# Substitutions in a minibinder directed at a cupin type-2 domain-containing protein

The starting design was an 80-residue minibinder with two main helices, and it had no reliably defined position on its target, a cupin type-2 domain-containing protein.

Target sequence: MFVFNNDVIPTDCEPGVTRKILTHSDELMMCEITFKKGARGNTHSHPHLQITYIAKGSFEFTIDGETRIVKQGDSVYMPSDAVHGVVALEDGILVDVFNPAREDFLKK

Starting binder sequence: GLPEPDRPLTPEEMARFRQIERRAMRRYRRRARRAMRAARRGELPGMTPEDARAELERSLETFLAQLEKERYRNFQYPLQ

Each design carried one binder substitution and was compared with the current lead, the best design up to that point, from which it was made. All structures and effects described here are computational predictions, with no experimental measurement behind them.

## 1. Design R23F

R23F, in helix 1, came out behind the starting design in the prediction. It exchanged a flexible, positively charged side chain for an aromatic ring. Neither version could be placed reliably on the target, so no particular contact explained the difference, and R23 was retained.

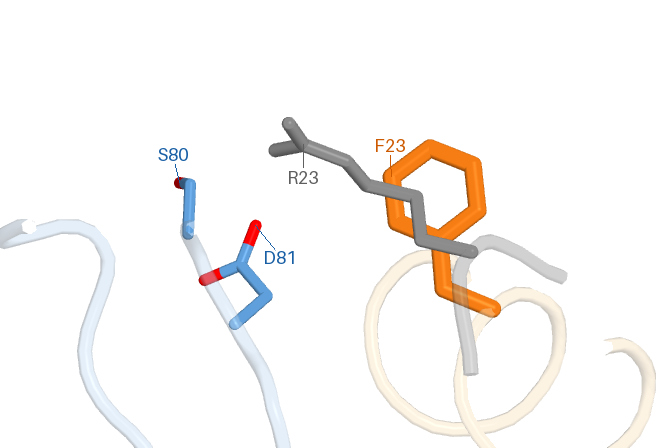
R23F is shown with target S80 and D81, with the old side chain in gray, the new one in orange and the target residues in blue. In every panel, a dashed line is a polar contact in that particular model; some don't hold up in repeat predictions, and the text doesn't count them.

## 2. Design R27N

The predicted effect of R27N was negative. One helical turn beyond position 23, this substitution shortened the side chain and removed its charge while leaving it polar. The binder's placement was uncertain both before and after, which left the cause open. The starting design remained the current lead.

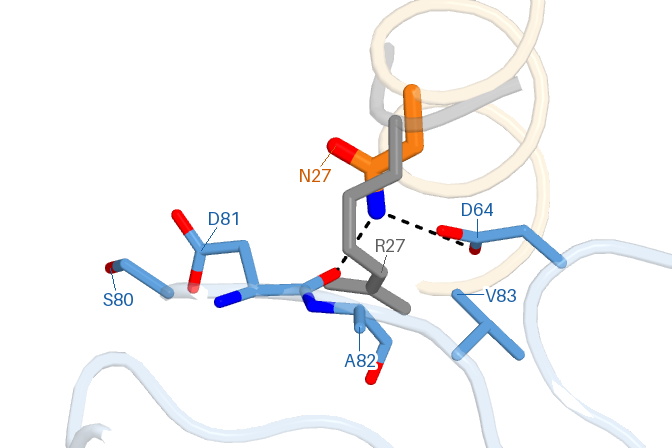
R27N is shown with target D64, S80, D81, A82 and V83, with the old binder superimposed on the new pose.

## 3. Design T62R

T62R, in helix 2 of the binder, was predicted to diminish binding. A small, branched side chain gave way to a long cationic one. With no dependable arrangement of the two chains in either case, the loss could not be traced to a contact, and threonine was kept.

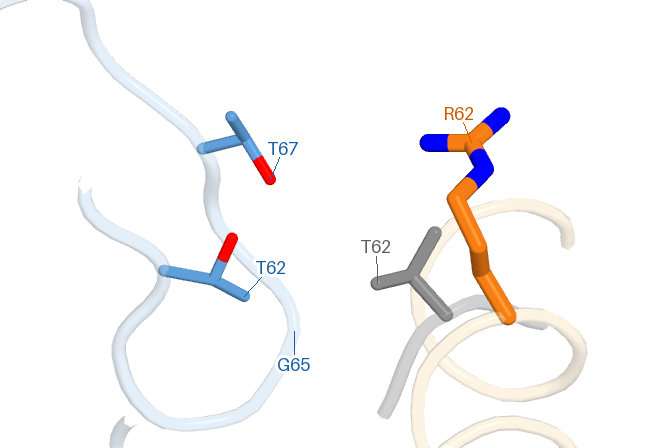
Binder substitution T62R is shown with the target's T62, G65 and T67.

## 4. Design R31D

R31D was predicted to be damaging. It reversed the charge at this helix 1 position and introduced a residue that generally favors helices less than arginine does. Either property could have mattered, but the binding mode was again unresolved, and the substitution was not carried forward.

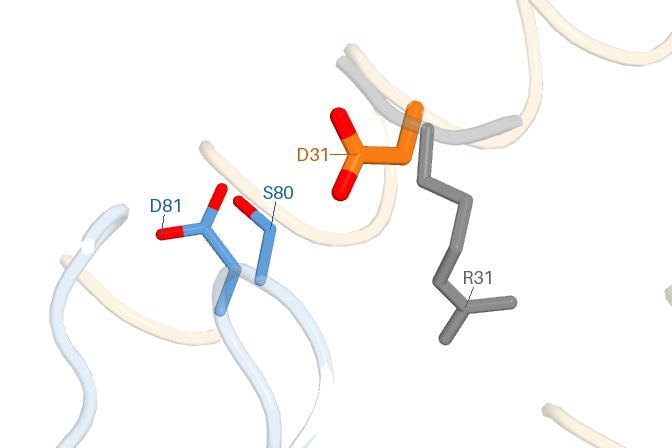
R31D is shown with target S80 and D81, with the old binder overlaid on the new pose.

## 5. Design R73N

R73N, in helix 2, came out ahead of the starting design in the prediction. The previously unplaced binder now adopted a defined pose, in which N73 lay against target loop residues N42 and T43 and hydrogen-bonded to the T43 backbone. A short, neutral amide may suit this close approach to the loop better than a long, charged arginine. This design became the current lead.

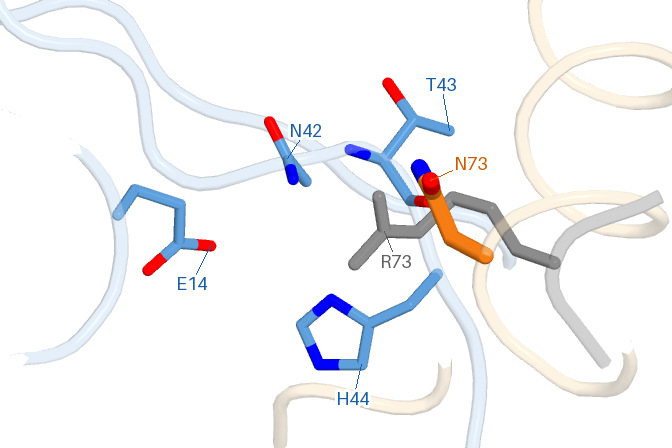
R73N is shown with target E14, N42, T43 and H44.

## 6. Design E70V

E70V, also in helix 2, was predicted to boost binding greatly. Binder E70 had rested against target H44, S45 and V83 and formed a hydrogen bond with S45. Valine kept the same neighbors without that bond. Elsewhere, binder I20 gained contact with target S45, while binder N74 lost a hydrogen bond to it.

The site probably favors a compact nonpolar group, since partly burying a carboxylate beside target V83 would carry a desolvation cost that a hydrogen bond might not repay. The current lead became E70V/R73N.

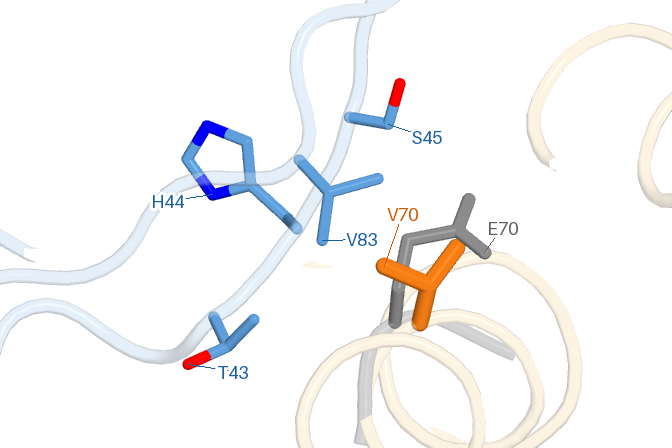
E70V is shown with target T43, H44, S45 and V83.

## 7. Design Q66F

Q66F fell far behind the current lead in the prediction. From helix 2, binder Q66 had fitted against target T43, T62 and V83 and hydrogen-bonded to the backbone of target T62, D64 and G65. Phenylalanine preserved the packing and extended it to target H84, but its ring could not supply the hydrogen bonds. Their loss apparently outweighed the added contact, and Q66 was retained.

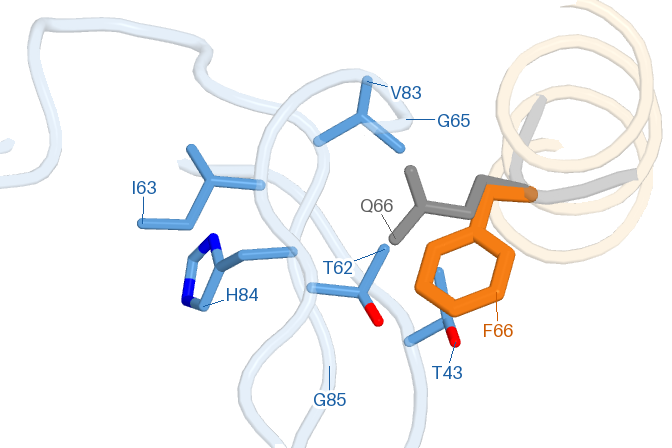
Q66F is shown with target T43, T62, I63, G65, V83, H84 and G85.

## 8. Design A24N

For A24N, in helix 1, the predicted effect was strongly negative. Alanine had only grazed target D64 and V83, whereas asparagine pressed against target A82 and V83 and hydrogen-bonded to the backbone of D81 and V83. Binder F63 also gained contact with target V83, but binder R27 lost its hydrogen bond to the D81 backbone. The larger residue may have made its own contacts at the expense of its neighbor's fit. Alanine was kept.

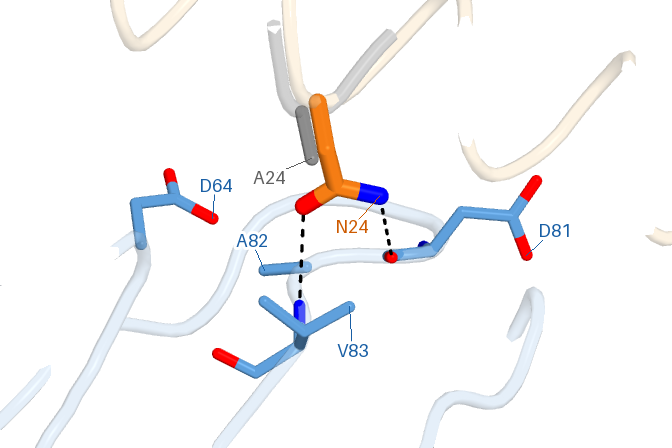
A24N is shown with target D64, D81, A82 and V83.

## 9. Design F63L

F63L, in helix 2, was predicted to be advantageous. Both phenylalanine and leucine lay against target D64, so the contacts alone did not explain the gain. A smaller, more flexible aliphatic side chain may simply be easier to accommodate beside this target loop. The substitution was carried forward, making F63L/E70V/R73N the current lead.

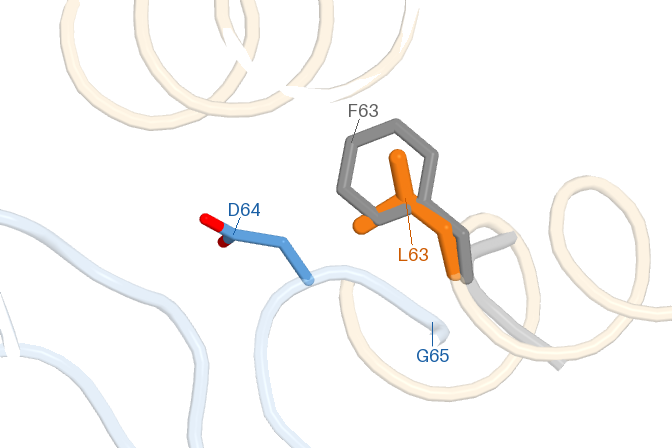
F63L is shown with target D64 and G65.

## 10. Design Y77N

Y77N was predicted to be tolerated, with essentially no change. Position 77 lay in a binder loop after helix 2, where neither tyrosine nor asparagine made a persistent contact with the target. Removing the aromatic ring therefore seemed to cost the interface little. The current lead kept Y77.

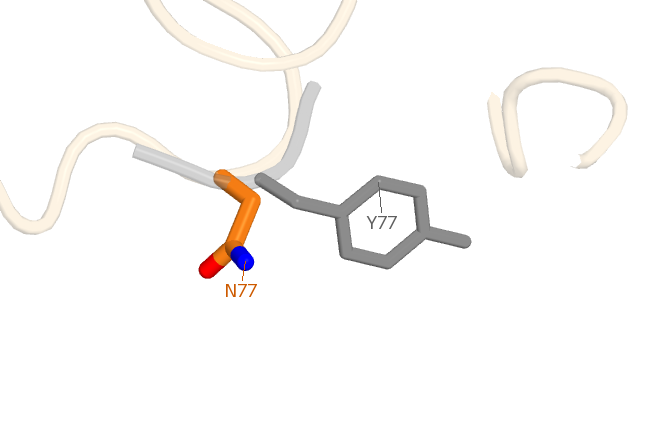
Y77N is shown alone, with no target residue near enough to be drawn.

## 11. Design A24I

A24I was predicted to diminish binding sharply. Isoleucine turned alanine's marginal contact with target D64 and V83 into full packing, yet binder R27 again lost its hydrogen bond to the backbone of target D81. Because polar asparagine and nonpolar isoleucine had this consequence in common, size was a likelier cause than polarity. A24 stayed in place.

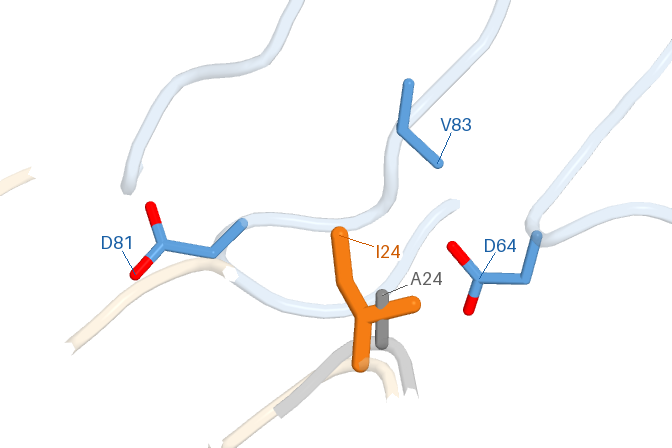
A24I is shown with target D64, D81 and V83.

## 12. Design I20H

The prediction put I20H, in helix 1, far behind the current lead. Isoleucine had rested on target S45 and D81. Histidine hydrogen-bonded to both but remained packed only against D81. Binder R16 lost its salt bridge to target D81, binder R27 traded packing against target P79 for packing against D64, and binder N74 gained a hydrogen bond to target S45.

The added polar contacts apparently could not make up for the lost nonpolar fit and the disturbance of the neighboring arginines. I20 was retained.

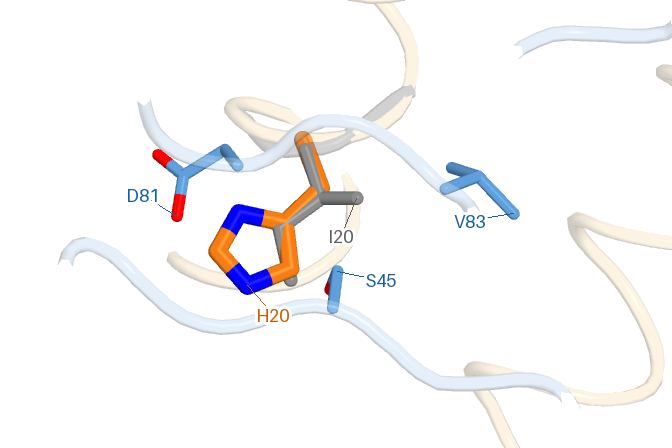
I20H is shown with target S45, D81 and V83.

## 13. Design Y28F

Y28F came out about level with the current lead in the prediction. The helix 1 tyrosine had no lasting contact with the target, and phenylalanine only brushed target D64. The hydroxyl group thus appeared to matter little to the interface, and the current lead was unchanged.

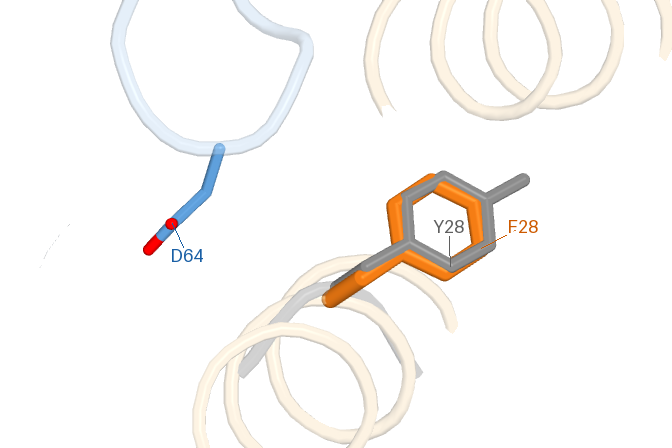
Y28F is shown with target D64.

## 14. Design L63K

L63K was predicted to be highly damaging. Lysine kept leucine's contact with target D64 and added a salt bridge to it. Binder L67 also gained contact with target V83, and binder N74 a hydrogen bond to target S45. However, binder I20 and V70 both lost their packing against S45, as did binder R27 against target P79.

Pairing the charges may have shifted the binder out of a better overall fit, and a salt bridge must also repay the cost of desolvating its partners. Leucine, the most favorable of the three residues examined here, was kept.

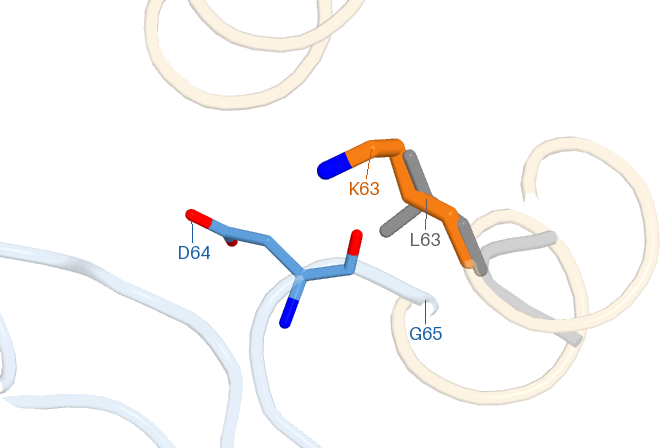
L63K is shown with target D64 and G65.

## 15. Design Q66F

Q66F, this time made with leucine at binder position 63, had a strongly negative predicted effect. The ring maintained contact with target T43, T62 and V83, and binder L63 gained contact with V83, but the hydrogen bonds to the backbone of target T62, D64 and G65 disappeared. A large penalty in both backgrounds supported the inference that glutamine's amide anchors this part of helix 2. Q66 was again retained.

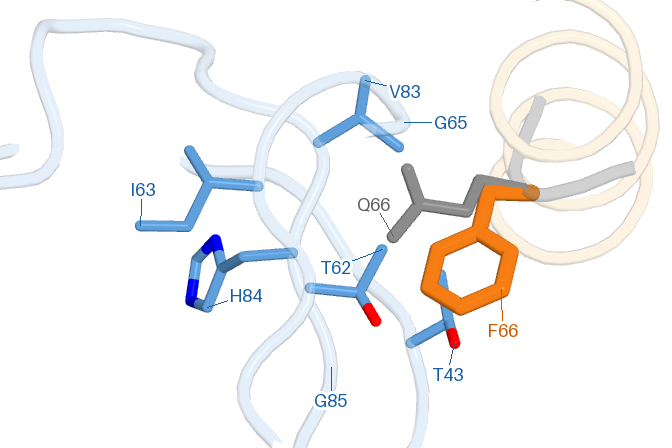
Q66F is shown amid target T43, T62, I63, G65, V83, H84 and G85.

## 16. Design A24L

With A24L, the design came out far behind in the prediction. Leucine lay against target D64, A82 and V83, where alanine had scarcely reached the surface, and binder R27 lost its own contact with A82. Leucine is well suited to helices, so poor helix formation was an unlikely common explanation at this position. All three larger residues cost R27 a contact, which suggested crowding near the target loop. The current lead kept A24.

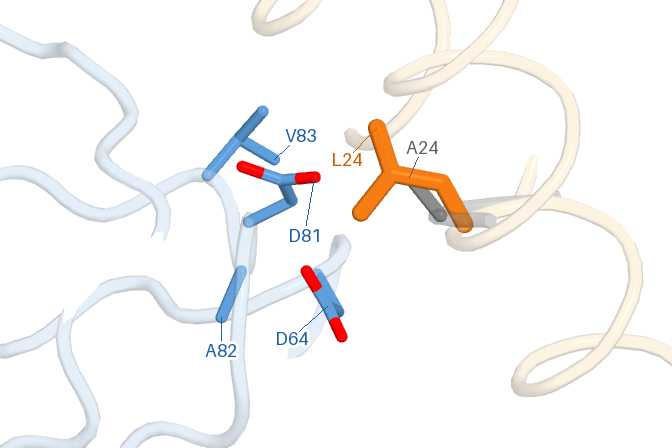
A24L is shown with target D64, D81, A82 and V83.

## 17. Design R23V

R23V was predicted to diminish binding. In the current lead, binder R23 extended along target S80 and D81, forming a hydrogen bond with the serine and a salt bridge with the aspartate. Valine retained only a glancing contact with S80. Together with the earlier result for phenylalanine, this suggested that the position benefits from arginine's reach and charge, which neither nonpolar residue could reproduce. R23 was kept.

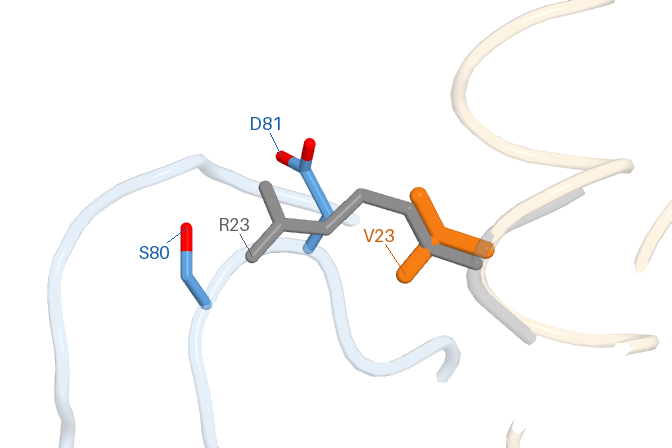
R23V is shown with target S80 and D81.

## 18. Design T62A

The predicted effect of binder substitution T62A was neutral. Alanine sat against target G65 just as threonine had, implying that the contact needed neither the hydroxyl group nor the branch. Since arginine had been unfavorable here in the starting design, a small side chain may be what suits the position. The substitution was not adopted.

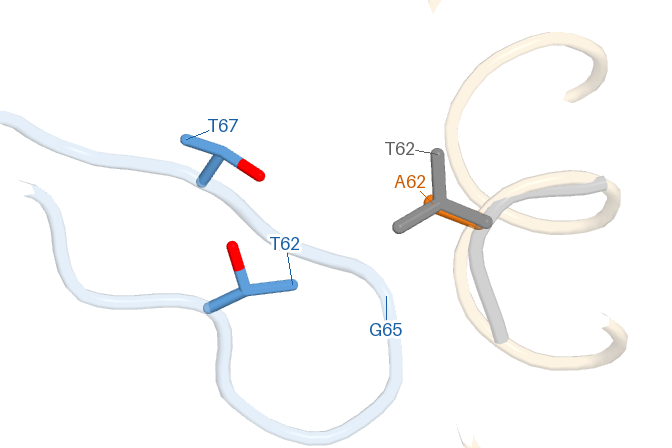
Binder substitution T62A is shown with the target's T62, G65 and T67.

## The best design and what the target favors

The best design overall was F63L/E70V/R73N. It came out far ahead of the starting design in the prediction, and its interface was modelled with confidence.

Final binder sequence: GLPEPDRPLTPEEMARFRQIERRAMRRYRRRARRAMRAARRGELPGMTPEDARAELERSLETLLAQLEKVRYNNFQYPLQ

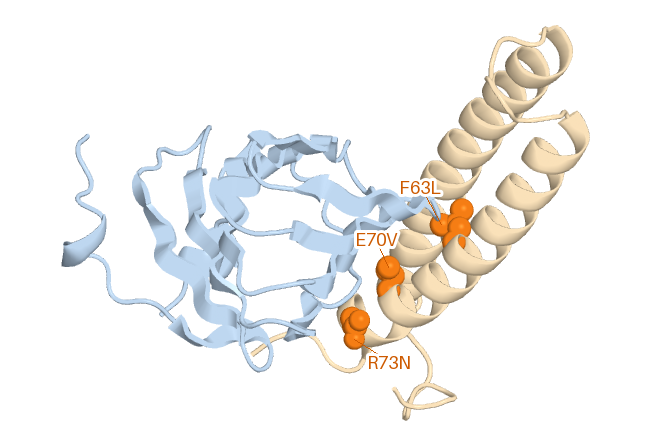
The whole final complex is shown with the target in pale blue, the binder in pale orange and the side chains that differ from the start as orange spheres.

The predictions favored a binder that set two helices against a site built largely from target loops. On helix 1, long cationic side chains met the target's acidic residues: binder R16 and R23 formed salt bridges with target D81, binder R27 with target D64, and binder R31 with target E66. Among these arginines, position 20 favored nonpolar isoleucine over histidine against target S45 and D81. Position 24 favored a residue as small as alanine, probably to let R27 keep its contacts.

On helix 2, the predictions favored neutral amides where the target offered backbone groups. Binder Q66 bonded to the backbone of target T62, D64 and G65, and binder N73 to that of target T43. Aliphatic residues were preferred at the other key positions, with valine at 70 against target H44, S45 and V83, and leucine at 63 beside target D64. Threonine or alanine served at binder position 62, and positions 28 and 77 tolerated the changes examined. Binder S59, K69, N74 and L79 also contacted the target but, like R16, were not varied.

The predictions argued against enlarging binder position 24, replacing the amide at 66 with an aromatic ring, removing the arginines at 23, 27 or 31, or placing lysine at 63 or glutamate at 70. They also disfavored gaining a hydrogen bond or salt bridge at the expense of the surrounding fit, as several designs with such added contacts came out far behind.